Scientist: The target is a Roseobacter protein with a lipocalin/cytosolic fatty-acid binding domain: MKRLARGLALFLLAACASESVPGFRDTSVPITATTRFSPQSFSGRWQVIAAYPSALFPSCAGQQWFADLDAEPAQLTVRCGSSGVYEVPVAVDARGVLQLESAELNRPARAFWVMWMDEEARTAVVGTPGGELGWILNRDRALRPDRLEAAREIMAFNGYDVTRLQRAEP

The starting antibody Fv is: VH: QVQLVQSGAEVKKPGASVKVSCKASGYTFTSHRIQWVRQAPGQGLEWMGEIFPYSGSTEYTENFKDRVTMTRDTSTSTVYMELSSLRSEDTAVYYCAREAVSRTPSVLFDVWGQGTLVTVSS VL: DIQMTQSPSSLSASVGDRVTITCGASENIDDDLNWYQQKPGKAPKLLIYGADNLEDGVPSRFSGSGSGTDFTLTISSLQPEDFATYYCQNEYDKPYTFGQGTKVEIK

Computed backbone of the complex, before any changes:
């Protein structure tokens, strides 16, 4: 059963004090957005192949994203297997960055940059400027090892520590 | 309002090729994948493959990958399915169908073309 | 590939009867299953998506249930216009395979 749930998720905010900022990228490296991104090219279903572990965003086995960015308003729907659905309004800004407009998510990590997408829009790499979040997305549940390695190299190029990236459970 | 309109029936000889068109209207053509499904007389539905009109990217089942080509023309909002080296067992109704985007977190075929009968006989 | 197996392949029932059709998947597909109705000479029509969600405009006598590998389509009170062939479809992963169909005859 698939349900539309506006999930109230209890997220633990990162501590600030003298400890390191919770993040997975070197922020001195500029984050970049791909020119291949468009509302049309990113729309449809995406499988989460790999993600950084974070309490700032839903995490689950078999996670999928359903992007409808050609709609008014544009929307990203995150499905956590059969257990939950999170409907997130988004705005696509002039740079092609997805600005999440949900009060349920951590505000600092609301700008989703599509850093890379292959020419056929089958694989995408998404990050945040602070490096709090990051994903490798694919249209299919399986991703060839050579394409996965290319996606990991793109994350590294954008300053992410790829040794901390985890393969998503199916 | 949303429609998929297919080309008319075809009669072909074994060994020939057929190209079926599917013209979309009433929605953003490049946002929705188009699926192709066939149905032999008295038989069930068989998924053949899909095309993403934005990029032209395709995926075909093993049974068809060597004989099918799907293309699109974004200027006319039309997809095409070409099946080559036709055999008598390729006699079927061929459907195009739109993959829904958005409203729900499901992959579903919400709008279907009317079907195109292809008859392969010697 | 995920194989979808429907049962029965055909059935006959009277108007007003409760009709149940089953669909089994060869592996877990969560609730990623669609049901279609097809009348002779017509394209399939979506009835149910995601195992149990009724498509807009479909009569409430249709319902779906199940998850994992076992799914059911139910028509609570069969009507004359419900004679058709019904197909389940995997939406979990490509290829998006269909069951072989269940023909429902009224009588």
């Amino acid at each position: 059963m698939k349900r539309l749930a506006r999930g109230l998720a209890l997220f633990l905010l990162a501590a600030c004090a003298s400890e390191s900022v919770p993040g997975f990228r070197d922020t001195s490296v500029p984050i970049t957005a791909t020119t291949r991104f468009s509302p049309q090219s990113f729309s449809g279903r995406w499988q989460v192949i790999a993600a950084y572990p974070s309490a700032l965003f839903p995490s689950c086995a078999g996670q999928q994203w359903f992007a409808d960015l050609d709609a008014e308003p544009a929307q990203l729907t995150v499905r956590c297997g059969s257990s939950g659905v999170y409907e997130v309004p988004v705005a696509v800004d002039a740079r092609g960055v997805l600005q999440l407009e949900s009060a349920e998510l951590n505000r600092p990590a609301r700008a989703f940059w599509v850093m890379w997408m292959d020419e056929e829009a089958r694989t995408a790499v998404v990050g945040t400027p602070g490096g709090e979040l990051g994903w490798i997305l694919n249209r299919d549940r399986a991703l060839r090892p050579d394409r996965l390695e290319a996606a990991r190299e793109i994350m590294a190029f954008n300053g992410y520590d790829v040794t901390r990236l985890q393969r998503a459970e199916p | 309002q949303v429609q998929l309109v297919q080309s008319g029936a075809e009669v072909k000889k074994p060994g020939a090729s057929v190209k079926v068109s599917c013209k979309a209207s009433g929605y953003t053509f490049t946002s929705h994948r188009i699926q192709w499904v066939r149905q032999a007389p008295g038989q069930g539905l068989e998924w053949m493959g899909e095309i993403f009109p934005y990029s032209g990217s395709t995926e075909y089942t093993e049974n068809f990958k060597d004989r099918v080509t799907m293309t699109r023309d974004t200027s006319t909002s039309t997809v095409y399915m070409e099946l080559s080296s036709l055999r008598s067992e390729d006699t079927a109704v061929y459907y195009c169908a739109r993959e829904a985007v958005s409203r729900t977190p499901s992959v579903l075929f919400d709008v279907w073309g009317q079907g195109t009968l292809v008859t392969v006989s010697s | 590939d995920i194989q979808m197996t429907q049962s029965p392949s055909s059935l006959s029932a009277s108007v007003g009867d409760r009709v149940t059709i089953t669909c089994g998947a060869s592996e877990n597909i969560d609730d990623d299953l669609n049901w279609y109705q097809q009348k002779p000479g017509k394209a399939p029509k979506l009835l149910i998506y995601g195992a149990d969600n009724l498509e807009d405009g479909v009569p409430s006598r249709f319902s779906g249930s199940g998850s994992g590998t076992d799914f059911t389509l139910t028509i609570s009170s069969l009507q004359p216009e419900d004679f058709a062939t019904y197909y389940c479809q995997n939406e979990y992963d490509k290829p998006y395979t269909f069951g072989q169909g269940t023909k429902v005859e009224i009588k």

Where does it sit?

Colleague: Across Q40 and S41 in a helix, R45, F66 and R79 in strands, and loops bearing D70, E120, R122 and R139 to R141. Target residues have no prefix; H: and L: mark the antibody's heavy and light chains, each numbered sequentially. All structures and outcomes here are computed predictions, untested by experiment.

Scientist: What does H:F52Y with L:G50T do?

Colleague: That candidate scores far below the parent sequence. H:F52, in CDR-H2, rests against S41, while L:G50 has no lasting contact. Both gain bulk and a hydroxyl, and the model cannot place the antibody reliably. Either edit could be responsible.

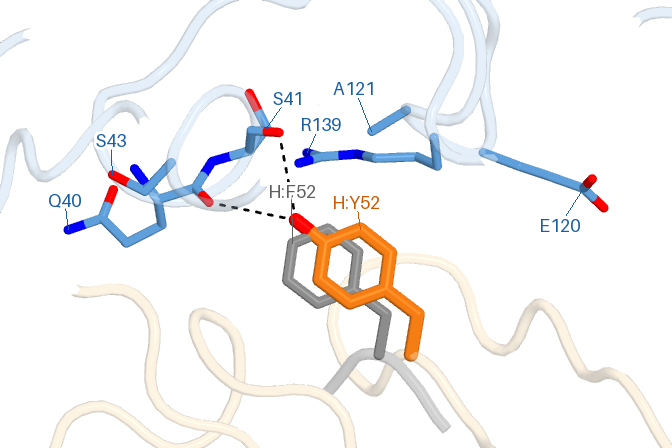
H:F52Y near Q40, S41 and E120, with the old side chain gray, the new one orange and target residues blue. Each close-up shows one of several predicted models, with close polar atoms joined by dashes; some don't hold up in repeat predictions, and the text doesn't count them.

Scientist: And H:R33S with H:S106A?

Colleague: The modelled interface deteriorates sharply. H:R33 lies against R139 despite their shared charge, and H:S106 grazes F66. Serine removes that repulsion but also the reach. With paired edits and no dependable pose, the cause stays open.

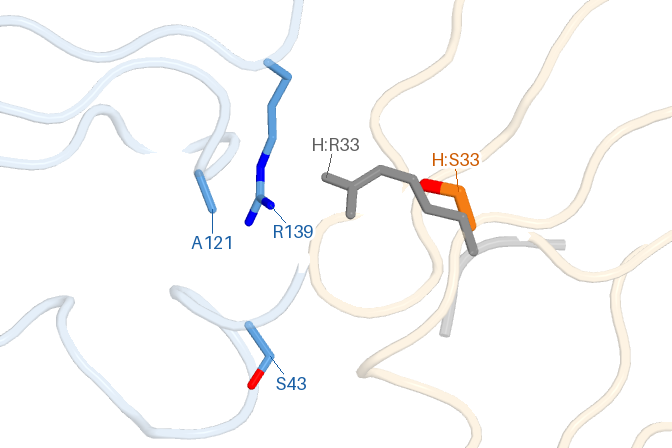
H:R33S beside S43, A121 and R139.

Scientist: How about H:T30I with H:S55G?

Colleague: They are predicted to destabilize the complex greatly. H:T30 leans on Q40, and H:S55 hydrogen-bonds to the E120 backbone. Both hydroxyls go, and no clear pose emerges, though neither edit is isolated.

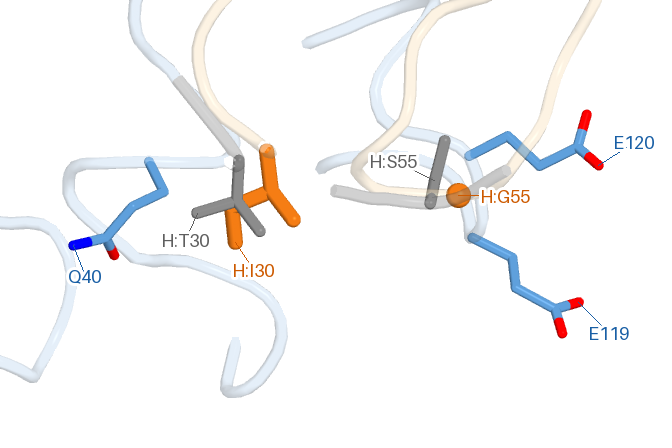
H:T30I and H:S55G with Q40, E119 and E120.

Scientist: What about L:D31G in CDR-L1?

Colleague: It scores about level, so the parent sequence stays. Glycine gives up a salt bridge to R79 and makes no lasting contact. L:D32 also pairs with R79, which may make this bridge dispensable.

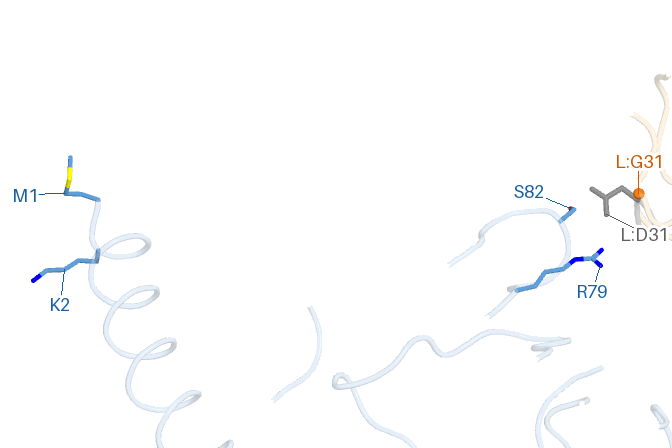
L:D31G near R79 and S82.

Scientist: And H:Y54D?

Colleague: Binding is predicted to weaken greatly. The tyrosine covers Q40 and S41; with aspartate, the pose becomes uncertain. A short, charged side chain probably cannot replace that broad ring.

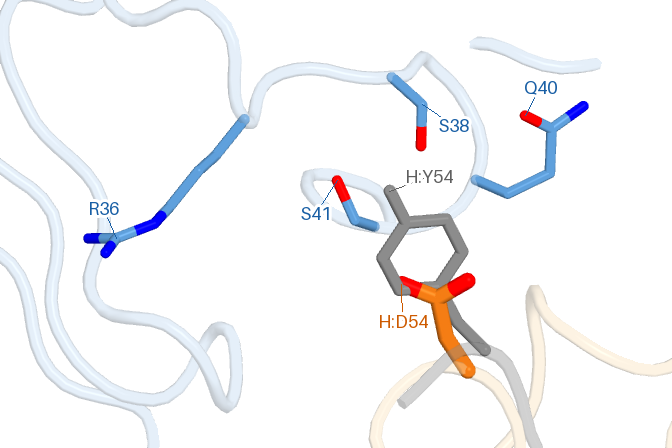
H:Y54D beside Q40 and S41.

Scientist: What happens with L:K94Y in CDR-L3?

Colleague: It scores far lower. Lysine forms a salt bridge with D140, which neutral tyrosine cannot, and the antibody finds no reliable placement. That charge pair likely matters.

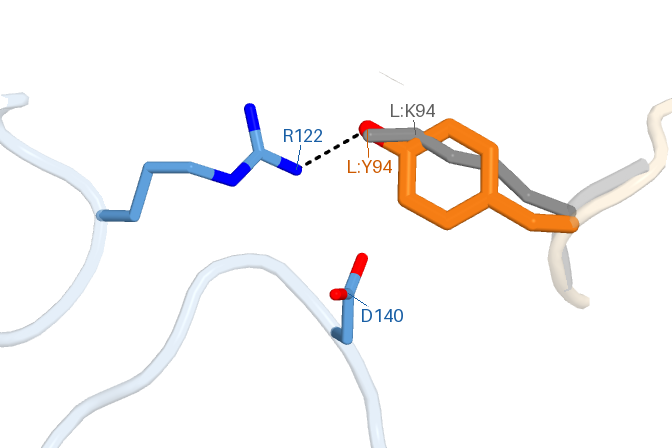
L:K94Y with R122 and D140.

Scientist: And H:F52N?

Colleague: The modelled interface deteriorates badly. The ring against S41 becomes a small polar amide, leaving the pose unresolved. Together with the tyrosine candidate, this suggests a preference for a nonpolar ring.

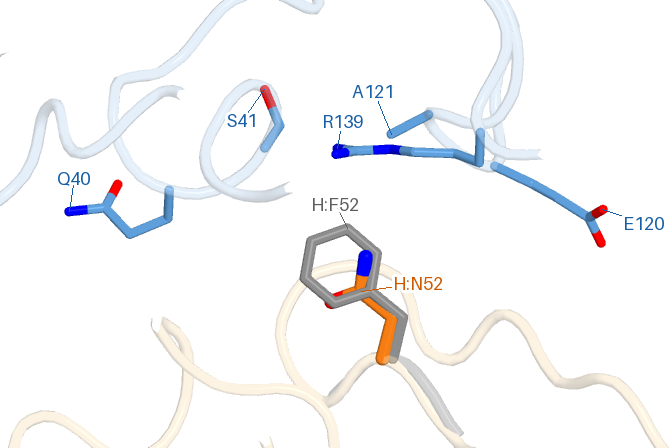
H:F52N in a superposed view with S41, E120 and A121.

Scientist: What of H:Y54H with L:Y92Q?

Colleague: The candidate falls far below the parent sequence. H:Y54 covers Q40 and S41, while L:Y92 lies along R141 and hydrogen-bonds to it through the backbone. Both replacements are smaller and polar, but without a trustworthy pose their effects cannot be separated.

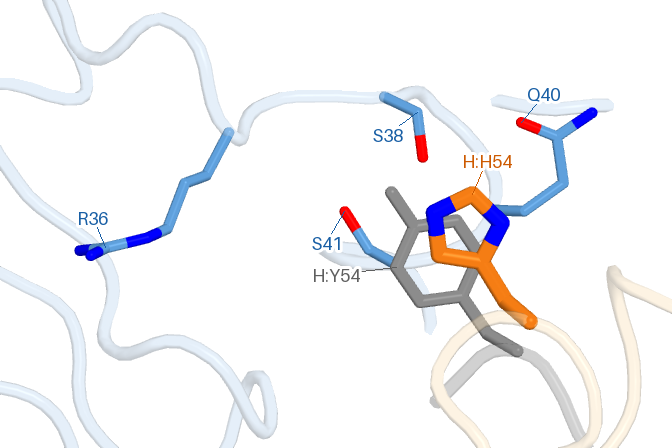
H:Y54H near Q40 and S41.

Scientist: How does H:V107A in CDR-H3 fare?

Colleague: It is predicted to strengthen binding, and becomes the parent sequence. Valine presses on R45; alanine loses that contact, while H:V101 gains one with G44. The smaller side chain may let the loop settle differently.

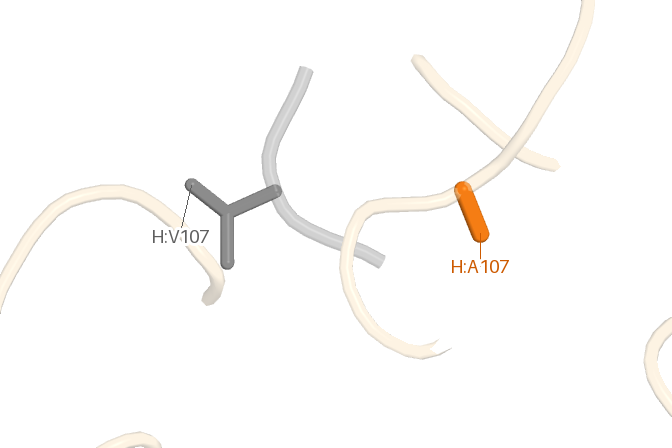
H:V107A with the old and new binders superposed.

Scientist: And L:D30E?

Colleague: It scores below the new parent sequence. Aspartate just brushes R141; the longer glutamate also brushes G62, G81 and P170. Such faint contacts do not explain the decline.

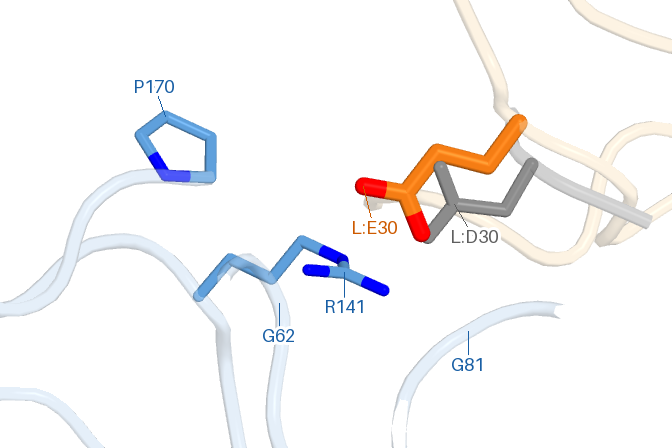
L:D30E among G62, G81, R141 and P170.

Scientist: What about L:E91Y with L:D93S?

Colleague: The pair is predicted to destabilize the complex substantially. L:Y91 keeps the backbone hydrogen bond to R45 and adds packing. L:S93 loses the aspartate's contact with R141, along with its repulsion from D140. L:D30 gains a salt bridge to R141, and L:D32 a hydrogen bond to Q64. The contacts offer no clear reason for so large a drop.

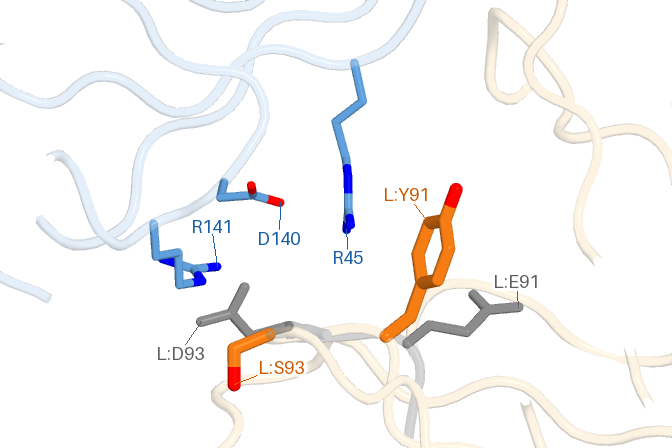
L:E91Y and L:D93S with R45, D140 and R141.

Scientist: And L:D30E together with L:E91M?

Colleague: The modelled interface improves, and both edits enter the parent sequence. L:M91 keeps the backbone bond to R45, while L:E30 only skims the target. H:P105 gains a backbone hydrogen bond with R79, H:A107 now meets R45, and L:D32 bonds to Q64, although L:D31 loses its bridge to R79. Since L:D30E alone scores lower, methionine appears to make the difference, at least in this pairing. Its flexible, neutral side chain may help neighboring loops fit.

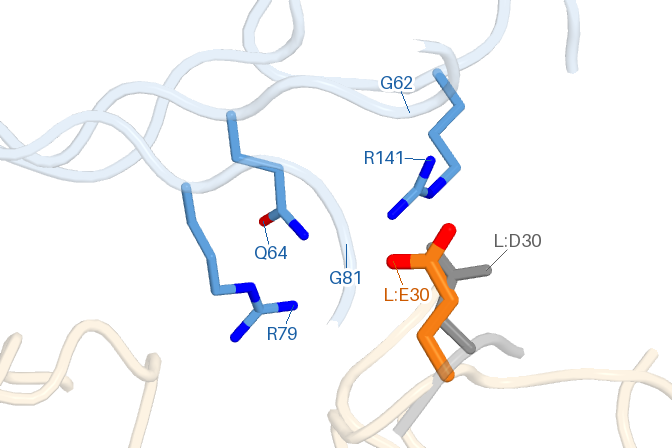
L:D30E near Q64, R79 and R141.

Scientist: What do L:Y92T and L:D93E do?

Colleague: They are predicted to weaken binding severely. L:T92 retains hydrogen bonding to R141 but loses the tyrosine's packing and backbone bond, and L:E93 hardly reaches R141, where aspartate sat snugly. The L:D32 bridge to R141 and the H:S57 bond to R122 also vanish. Poorer packing around R141 is a plausible cause, from either edit.

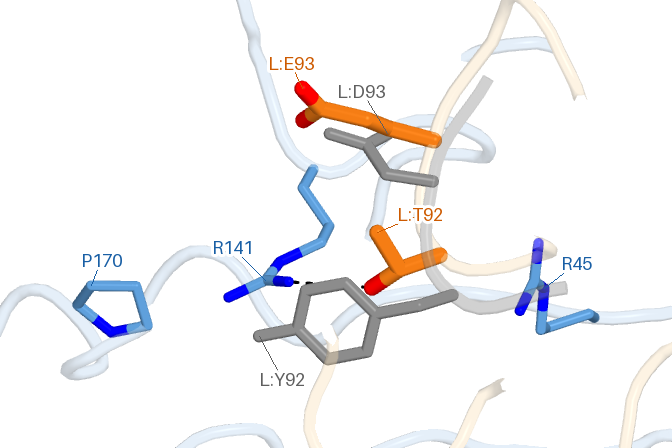
L:Y92T and L:D93E around R141.

Scientist: And H:S31H in CDR-H1?

Colleague: It scores far below the parent sequence. Serine hydrogen-bonds to D70; with histidine, no convincing pose forms. The larger ring may not fit where a small hydroxyl does.

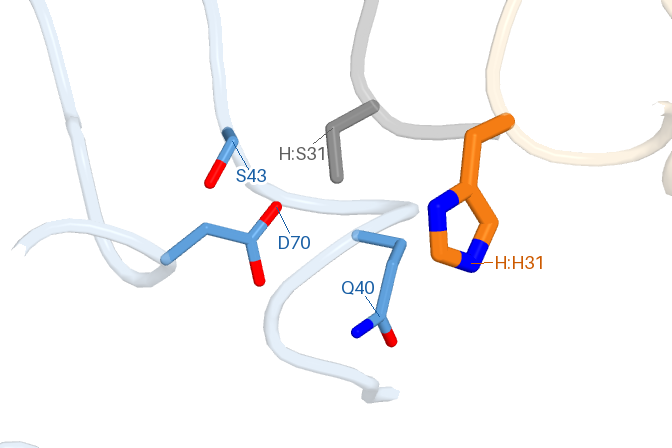
H:S31H near Q40, S43 and D70.

Scientist: How about H:R33M?

Colleague: It is predicted to stabilize the complex, and is carried forward. Methionine still lies against R139, without the opposing positive charge. H:E50 gains a salt bridge to R122, and H:S57 now nestles against that arginine. Losing the charge while keeping the length seems useful; the earlier serine lacks that length, though it comes with another edit.

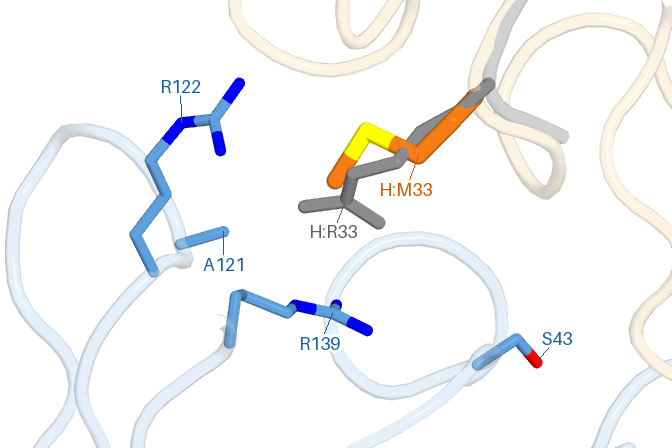
H:R33M near R122 and R139.

Scientist: And L:Y92L?

Colleague: The score is essentially unchanged, so the parent sequence stands. Leucine still rests on R141, while the backbone hydrogen bond shifts to Q47. L:D31 picks up S82, but H:T30 loses Q40 and L:D32 its bridge to R141. Nonpolar bulk seems sufficient here, even without a ring.

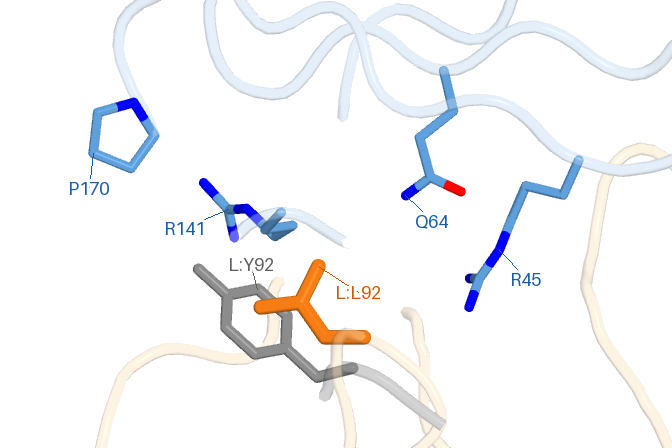
L:Y92L with R45, Q64 and R141.

Scientist: Which design is best overall?

Colleague: The one carrying H:R33M, H:V107A, L:D30E and L:E91M. It scores far above the start, with a confidently predicted interface in which L:E30 pairs with R141 and L:D31 again pairs with R79. Its sequence is: VH: QVQLVQSGAEVKKPGASVKVSCKASGYTFTSHMIQWVRQAPGQGLEWMGEIFPYSGSTEYTENFKDRVTMTRDTSTSTVYMELSSLRSEDTAVYYCAREAVSRTPSALFDVWGQGTLVTVSS VL: DIQMTQSPSSLSASVGDRVTITCGASENIEDDLNWYQQKPGKAPKLLIYGADNLEDGVPSRFSGSGSGTDFTLTISSLQPEDFATYYCQNMYDKPYTFGQGTKVEIK

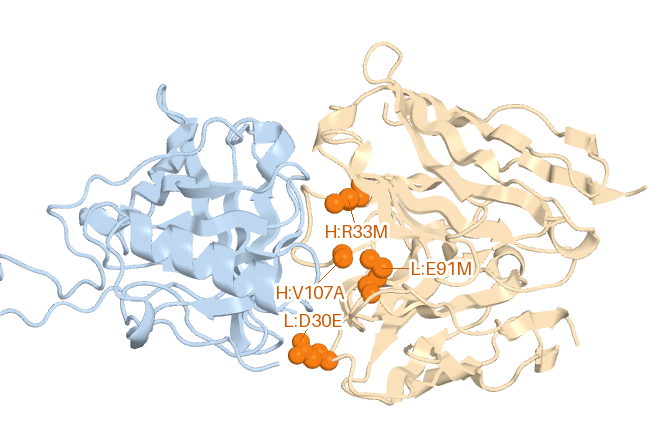
The whole final complex, with the target pale blue, the binder pale orange and side chains that differ from the start as orange spheres.

Scientist: So what does this target want from a binder?

Colleague: The predictions favor the rings of H:F52 and H:Y54 over the Q40 and S41 patch, a small hydrogen-bonding side chain at H:31 for D70, and lysine at L:94 for D140. Beside R139, they favor a long neutral residue at H:33. Near R45, alanine at H:107 and methionine at L:91, alongside L:E30, do best. R141 suits tyrosine or leucine at L:92.

The best model also places H:P105 against F66, R79 and V85, and meets arginines with acids: L:D32 at R79 and R141, H:E50 and H:E59 at R122. Those positions are never varied, so their importance is inferred; the charge at L:31 appears optional. The predictions argue against small polar replacements for the CDR-H2 rings, bulk at H:31, tyrosine in place of L:K94, and a positive charge facing R139.